Researcher: How does a nanobody grip a surface crowded with carboxylates, each costly to strip of water unless it gets a polar partner in return? The target is a glutaredoxin from Actinomycetota, and the site spans a helix and the neighbouring strand.

The target sequence is: MHKVTVYTRSGCGLCVTAEQDVERICGELGVEWEVVDVDTDPELRAEYGDRVPVIAIDGKEHGYWRVEEERFRAALV

The starting nanobody is: QVQLVESGGGLVQAEGSLRLSCLVSGDIFSDASLGWYRQAPGKQREFVARIGAYGIISYADSVRGRFTISKDNSKKTLYLQMGSLQPEDTAVYYCRLNYRGDYWGQGTQVTVSS

The predicted pose of the binder on its target:
């Protein structure tokens, strides 16, 4: 079973859109997902802070800034 | 610190009903993704139902039509109305809150006897 993580931070408009897309698509597919604030961990801030939102699947970066729906769905089958 | 406290579990006969509650301390309730999970002995924890942060409600296929998730923002409480209960629904039920981090309750036991 896959798990999706969305790396975000406060005040990020693109993050809201990505979170909404992940919520909708993962809800339809029955896929587990979570949202993580990069500012809670210095390593996450260093890795992702300049590129939020970052979408990871099973701990591996899948994409950033936006959810590419067809590509995202294909990775979760 | 955010705390989640489940209640409403217990022993019920098959075809019975129970309502679970999850009281959340803290100000993040309204903005969070909220859900119920369950774990039967010897099995992995499994998804039951969720209300996402943006209002999308999802159910596991095994409970669709029998369970209803809802919330009351003013009481900071998440609910799971469970109907038509079967022995297979026997599990510890956990409340989950996700808001830029993940929080879990300690669980409430539901036991359905035949």
């Amino acid at each position: 079973m896959h798990k999706v993580t969305v790396y975000t931070r406060s005040g990020c408009g693109l993050c809201v859109t990505a979170e909404q897309d992940v919520e909708r698509i993962c809800g339809e597919l029955g896929v587990e997902w979570e949202v993580v604030d990069v500012d809670t961990d210095p390593e996450l801030r260093a890795e992702y802070g300049d590129r939020v939102p970052v979408i990871a699947i099973d701990g591996k970066e899948h994409g950033y800034w936006r959810v590419e729906e067809e590509r995202f769905r294909a990775a979760l089958v | 610190q955010v705390q989640l406290v489940e209640s409403g579990g217990g022993l019920v006969q098959a075809e019975g009903s129970l309502r679970l509650s999850c009281l959340v301390s803290g100000d993040i309730f309204s903005d969070a993704s909220l859900g119920w999970y369950r774990q039967a002995p010897g099995k992995q924890r499994e998804f039951v139902a969720r209300i996402g942060a943006y209002g999308i409600i999802s159910y596991a296929d095994s409970v669709r039509g029998r369970f209803t998730i809802s919330k009351d923002n003013s009481k900071k409480t998440l609910y799971l109305q469970m109907g038509s209960l079967q022995p297979e629904d026997t599990a510890v039920y956990y409340c989950r809150l996700n808001y830029r981090g993940d929080y879990w309750g300690q669980g409430t036991q539901v036991t359905v006897s035949s």

Modeller: All the structures and binding changes here are computed predictions, not observations. Numbering runs sequentially along each chain, without an antibody scheme. Initially, the binder's CDR2 backbone hydrogen-bonds to target E23, its Y37, R50 and R96 gather around target E32, and its CDR3 runs past target E34, V35 and D37. Each candidate is compared with the parent sequence, the best design so far.

Researcher: Does binding get better or worse with the binder replacements R to K at position 96 and R to Y at position 100?

Modeller: Much worse, most likely. In CDR3, R96 forms a salt bridge with target E32, while R100 forms one with D37 and hydrogen-bonds to S10. Lysine has less reach and tyrosine no charge, but no reliable pose emerges, and the blame cannot be divided.

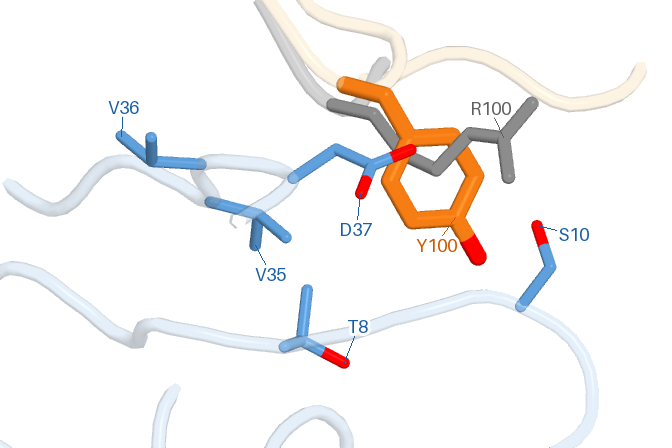
R to Y at position 100 near target S10 and D37, with the old side chain gray, the new one orange and target residues blue. Dashes in these pictures mark polar contacts in a single prediction; the discussion ignores those that don't recur across predictions.

Researcher: Suppose N to G at position 98 is introduced. What happens?

Modeller: Binding would probably weaken sharply. Binder N98 rests against target E34 and hydrogen-bonds to the V35 backbone. Glycine removes that side chain and may loosen CDR3, which could explain why the candidate finds no dependable placement.

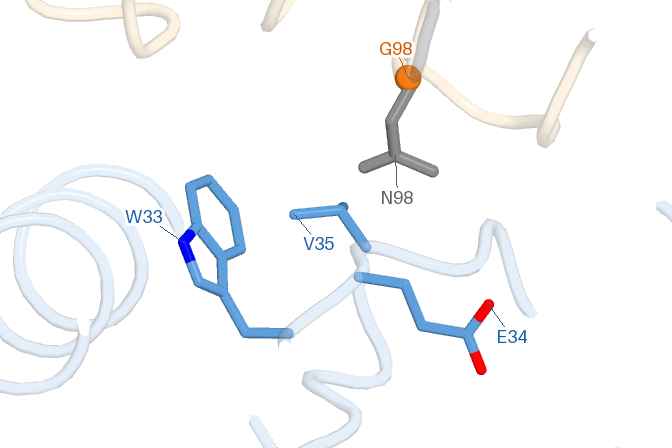
N to G at position 98, overlaid on the parent pose near target W33, E34 and V35.

Researcher: Assess whether Y to P at position 54 damages binding.

Modeller: It does; predicted binding suffers badly. Y54 in CDR2 lies along target V16, E19, Q20 and E23, hydrogen-bonding to E19 and, through its backbone, to E23. The new pose is uncertain, but proline lacks both the broad ring and the backbone NH that a carboxylate can use.

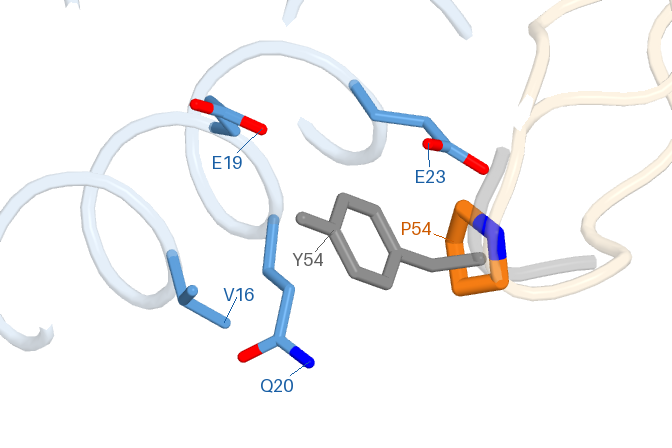
Y to P at position 54, overlaid on the parent pose near target V16, E19, Q20 and E23.

Researcher: What is the expected outcome of G to M at position 52?

Modeller: Probably greatly diminished binding, with no trustworthy pose. Binder G52 only grazes target E23, but it adjoins the backbone holding that carboxylate. I infer that a large side chain crowds or reshapes the turn.

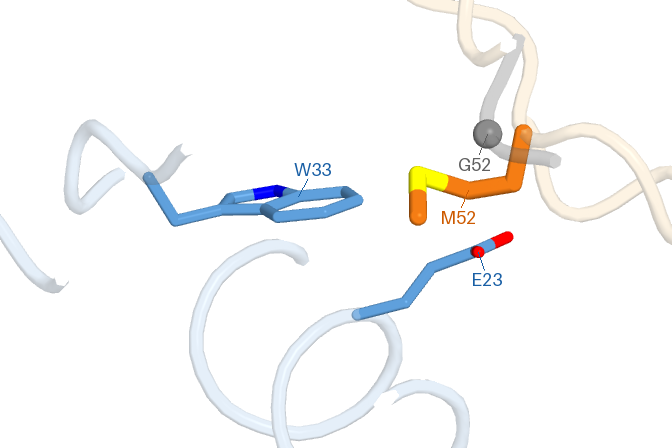
G to M at position 52, overlaid on the parent pose near target E23 and W33.

Researcher: Is binding better or worse with S to R at position 58 and R to K at position 100?

Modeller: Far worse, most likely, and the complex cannot be placed reliably. Binder S58 sits at the fringe of target G27, where arginine may be too bulky. Lysine keeps the charge facing D37 but changes the hydrogen-bond geometry. Either could be responsible.

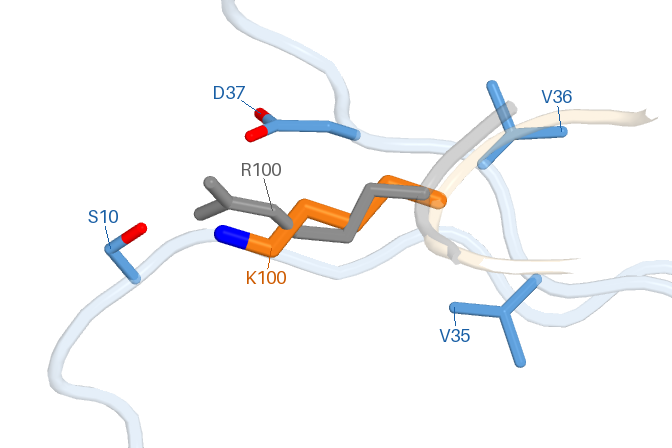
R to K at position 100, overlaid on the parent pose near target S10, V35 and D37.

Researcher: Suppose we take S to N at position 33, in CDR1.

Modeller: Binding would likely improve, and this becomes the parent sequence. Serine scarcely reaches target W33, whereas the larger asparagine settles against it. CDR3 also rearranges: binder R100 trades D37 for E19, and G101 loses its backbone bond to V35. The gain therefore need not be purely local.

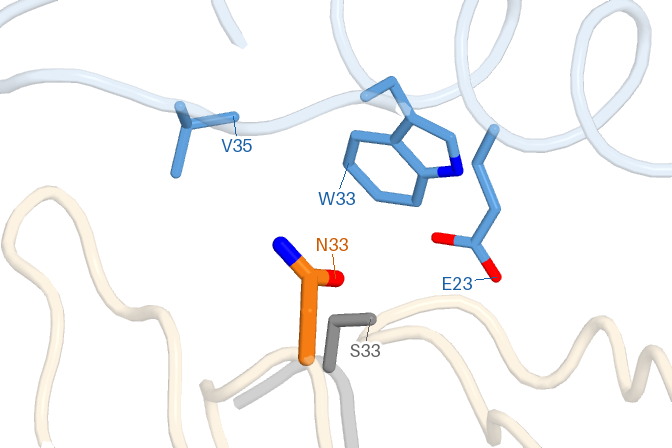
S to N at position 33 near target E23, W33 and V35.

Researcher: Assess whether R to Q at position 50, with Y to F at position 54, damages binding.

Modeller: It doesn't; predicted binding improves, and both are carried forward. Binder Q50 gives up arginine's salt bridge to target E32 but hydrogen-bonds to the W33 backbone, still lying against that residue. F54 stays on the helix without the hydroxyl that bonds to E19. Binder F47 now meets E32, and S58 bonds to the V31 backbone, while N33 slips from W33 and R100 leaves E19. A neutral amide may let the binder sit closer to the strand, though this pair alone cannot assign credit.

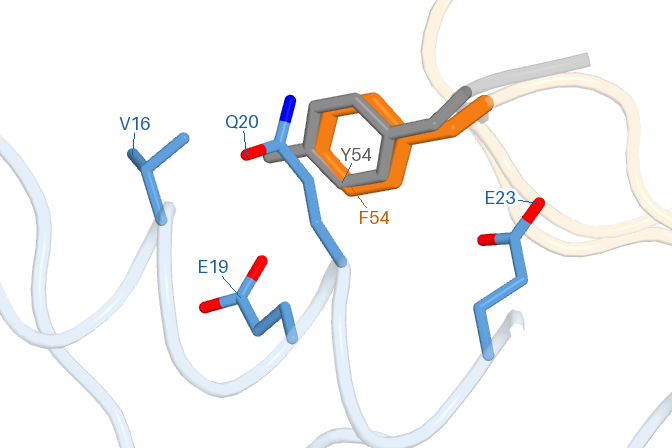
Y to F at position 54 near target V16, E19, Q20 and E23.

Researcher: What is the expected outcome of I to Y at position 56?

Modeller: Probably improved binding, so Y56 joins the parent sequence. Both residues lie against target E23 and R24 and keep the backbone bond to E23. The ring plausibly covers those long side chains better, and binder S58 gains a hydrogen bond to the target's C26 backbone.

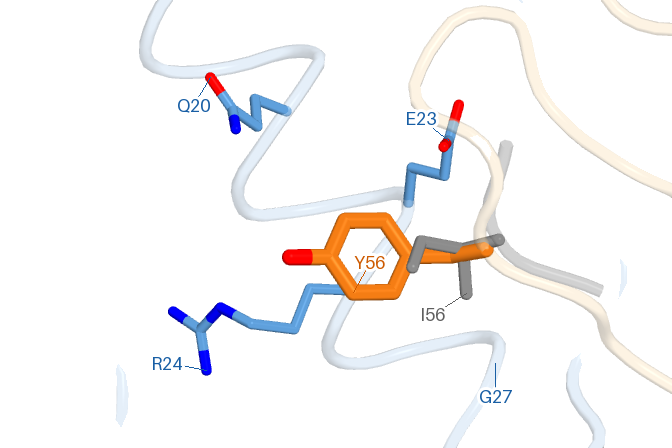
I to Y at position 56 near target Q20, E23, R24 and G27.

Researcher: Can you tell me whether binding to the target gets worse or better with G to R at position 52?

Modeller: Much worse, most likely. Binder G52 only brushes target E23 and W33, and arginine yields no credible pose despite the nearby acid. Together with methionine, this suggests the turn needs glycine's smallness or backbone freedom.

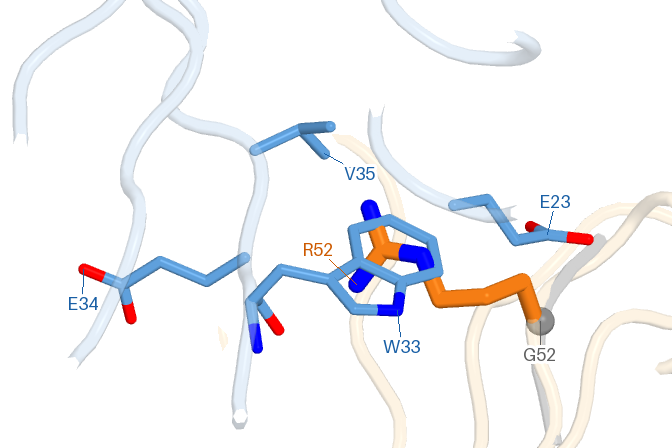
G to R at position 52, overlaid on the parent pose near target E23, W33 and E34.

Researcher: Suppose Q to R at position 50 and Y to T at position 56 are introduced.

Modeller: Binding would probably weaken. R50 touches target E32 and W33 without a salt bridge or glutamine's backbone bond. T56 adds a hydrogen bond to E23 but loses R24. Binder F47 leaves E32 and S58 loses its backbone partners. R100 gains a backbone bond to D37, apparently too little to compensate.

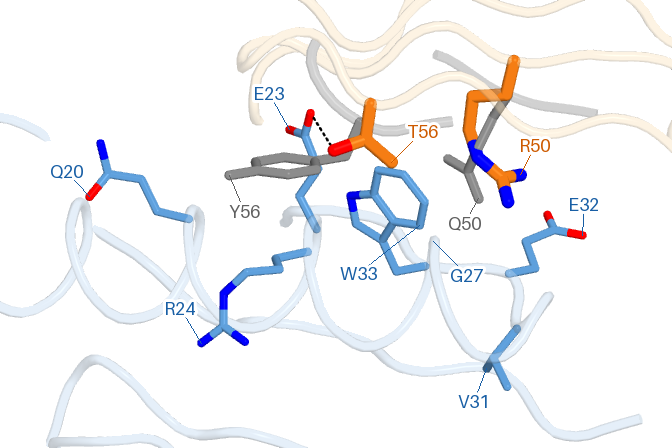
Y to T at position 56 and Q to R at position 50 near target E23, R24, E32 and W33.

Researcher: Assess whether R to L at position 100 damages binding.

Modeller: It does; binding is expected to suffer. In the current parent sequence, R100 touches target S10 and again forms a salt bridge with D37. Leucine merely leans on D37, probably shielding the carboxylate from water without offering it a partner.

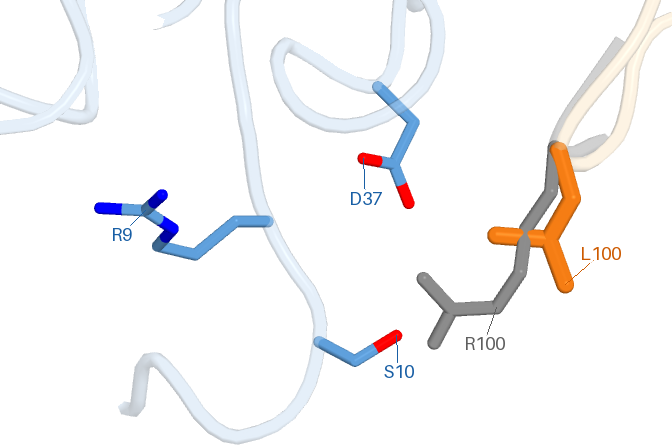
R to L at position 100 near target R9, S10 and D37.

Researcher: What is the expected outcome of F to Y at position 54?

Modeller: Probably unchanged binding, so F54 stays. Either ring covers target V16, E19, Q20 and E23, although with tyrosine binder G55 loses its backbone bond to E23. The hydroxyl seems dispensable, which points to Q50 as the likelier source of the earlier paired gain.

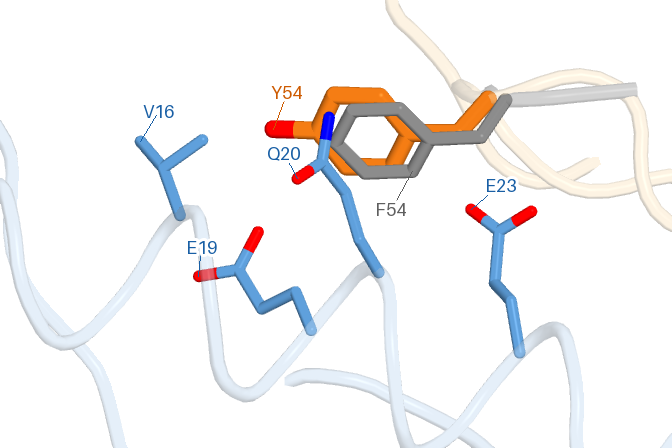
F to Y at position 54 near target V16, E19, Q20 and E23.

Researcher: Is binding better or worse with Y to I at position 56 and S to Y at position 58?

Modeller: Far worse, most likely. I56 keeps target E23 but loses R24. Y58 rests on G30 instead of bonding to the C26 and V31 backbones, and binder F47 leaves E32. The drop exceeds the earlier difference between isoleucine and tyrosine at 56, suggesting that a ring fits poorly at 58.

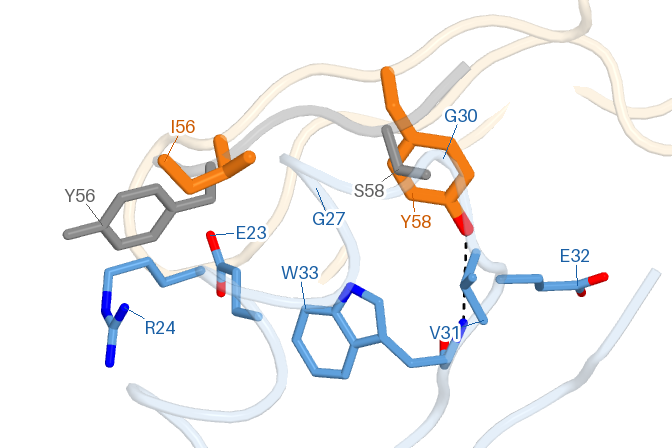
S to Y at position 58 and Y to I at position 56 near target E23, R24, G30 and V31.

Researcher: Suppose Q to M at position 50 comes with R to E at position 100.

Modeller: Binding would probably weaken greatly, with no convincing pose. Methionine cannot reproduce glutamine's bond to the target's W33 backbone, and glutamate would bring negative charge toward D37. Both are plausible causes.

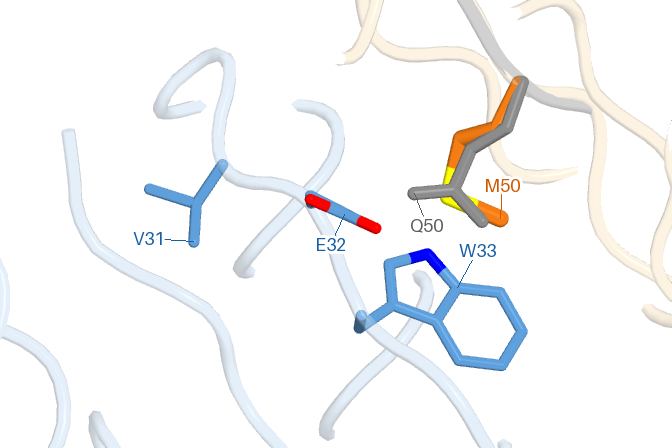
Q to M at position 50, overlaid on the parent pose near target V31, E32 and W33.

Researcher: Assess whether N to S at position 33, with F to Y at position 54, damages binding.

Modeller: It doesn't; predicted binding is stable, and the parent sequence stays. Binder N33 now only skims target E23, W33 and V35, and serine skims W33. Y54 keeps the helix contacts, while G55 again loses its bond to E23. Asparagine's earlier advantage seems to depend on the surrounding sequence.

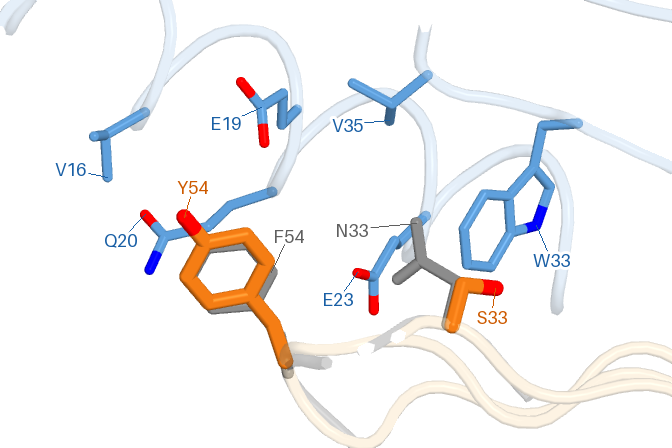
F to Y at position 54 and N to S at position 33 near target E19, E23 and W33.

Researcher: What is the expected outcome of I to V at position 57 and R to A at position 100?

Modeller: Probably unchanged binding, and neither is kept. Position 57 remains peripheral, but the pose shifts. The D37 salt bridge goes, and A100's backbone bonds to target T8, R9 and E19. Binder D31 and A53 reach Q20 and F54 reaches R24, while Y37 and F47 leave E32. The new contacts appear to offset the losses, so arginine is not indispensable.

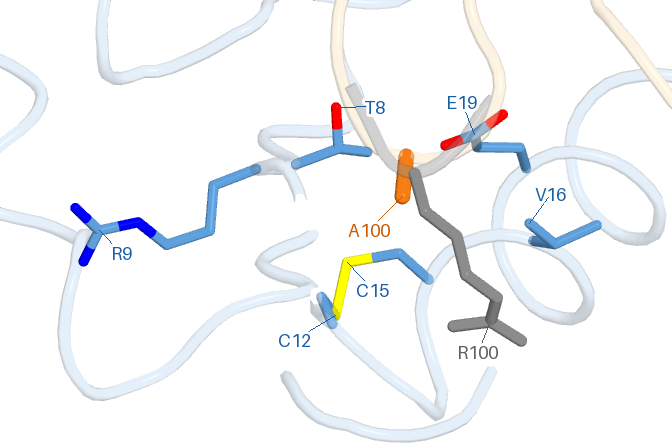
R to A at position 100, with the parent overlaid on the new pose, near target T8, R9 and E19.

Researcher: Does binding to the target get worse or better with R to V at position 100?

Modeller: Worse, most likely. Like leucine, valine touches target D37 but gives up the salt bridge and the S10 contact. It seems to leave the acid unpartnered without the compensating shift of the alanine candidate.

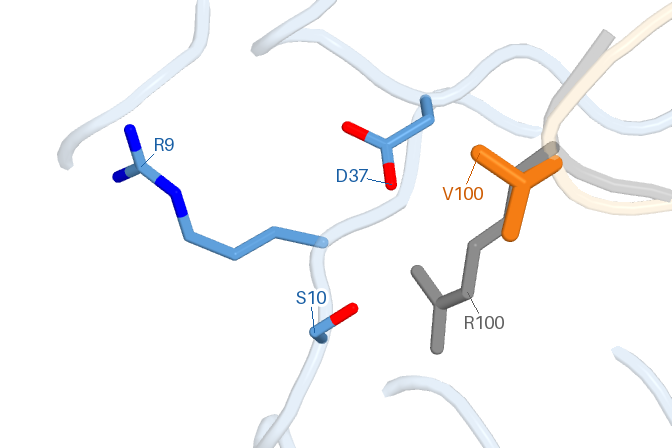
R to V at position 100 near target R9, S10 and D37.

Researcher: Suppose F to Y at position 54 comes with N to Q at position 98.

Modeller: Probably little change in binding, so the parent sequence stands. Y54 retains the helix contacts, and Q98 still rests on target E34 and bonds to the V35 backbone, suggesting either amide serves. Binder N33 gains a hydrogen bond to target W33, and binder D102 no longer sits close to the like-charged E34, without evident net benefit.

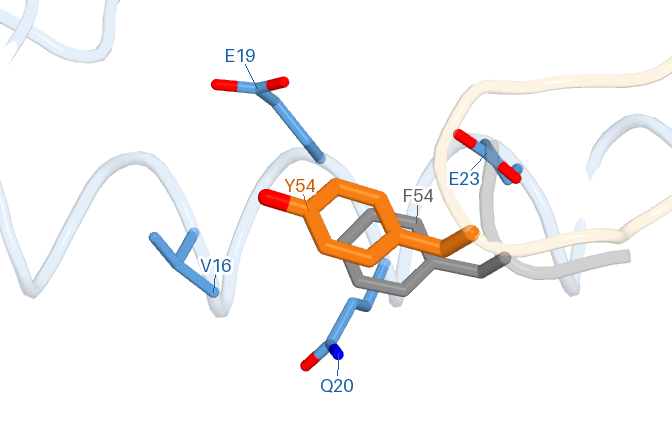
F to Y at position 54 near target V16, E19, Q20 and E23.

Researcher: Assess whether Y to E at position 56, with N to L at position 98, damages binding.

Modeller: It does; predicted binding suffers severely, and the pose is unresolved. Glutamate would swap a ring for a charge beside target E23, and leucine cannot supply the side-chain bond to the V35 backbone. Their effects cannot be separated.

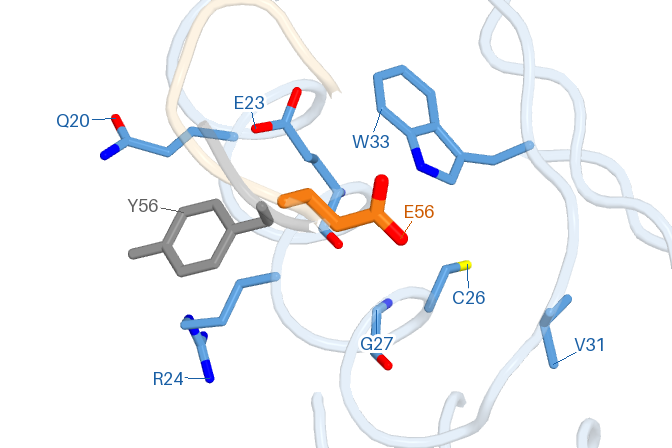
Y to E at position 56, overlaid on the parent pose near target Q20, E23 and R24.

Researcher: Which design is best overall?

Modeller: The one carrying S to N at position 33, R to Q at position 50, Y to F at position 54 and I to Y at position 56. It is predicted to bind far better than the start, with a confidently modelled interface.

Its sequence is: QVQLVESGGGLVQAEGSLRLSCLVSGDIFSDANLGWYRQAPGKQREFVAQIGAFGYISYADSVRGRFTISKDNSKKTLYLQMGSLQPEDTAVYYCRLNYRGDYWGQGTQVTVSS

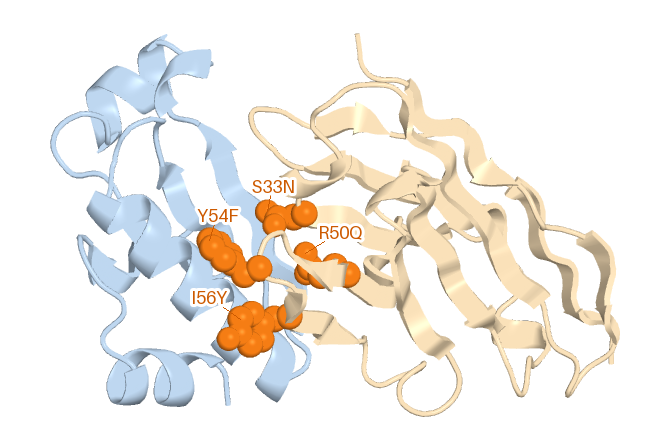
The final complex, with the target pale blue, the binder pale orange and side chains that differ from the start as orange spheres.

Researcher: What does this target want from a binder?

Modeller: On the helix, the predictions favor a CDR2 turn whose backbone, from 53 to 56, cradles target E23. They favor glycine at 52, either phenylalanine or tyrosine at 54, and tyrosine at 56 over E23 and R24.

Along the strand and the end of the helix, they favor neutral side chains that bond to the target's backbone: glutamine at 50 for W33, a small serine at 58 for C26 and V31, and an amide at 98 for V35. Binder Y37 and F47 flank E32. Positive charge suits particular places, with R96 pairing with E32 and E34, and R100 with D37 in this pose.

They disfavor bulk at 52, proline at 54, glycine at 98, and leucine or valine at 100. On the weaker evidence of paired replacements, they also disfavor large residues at 58, acids at 56 or 100, and adding arginine simply because the surface is acidic.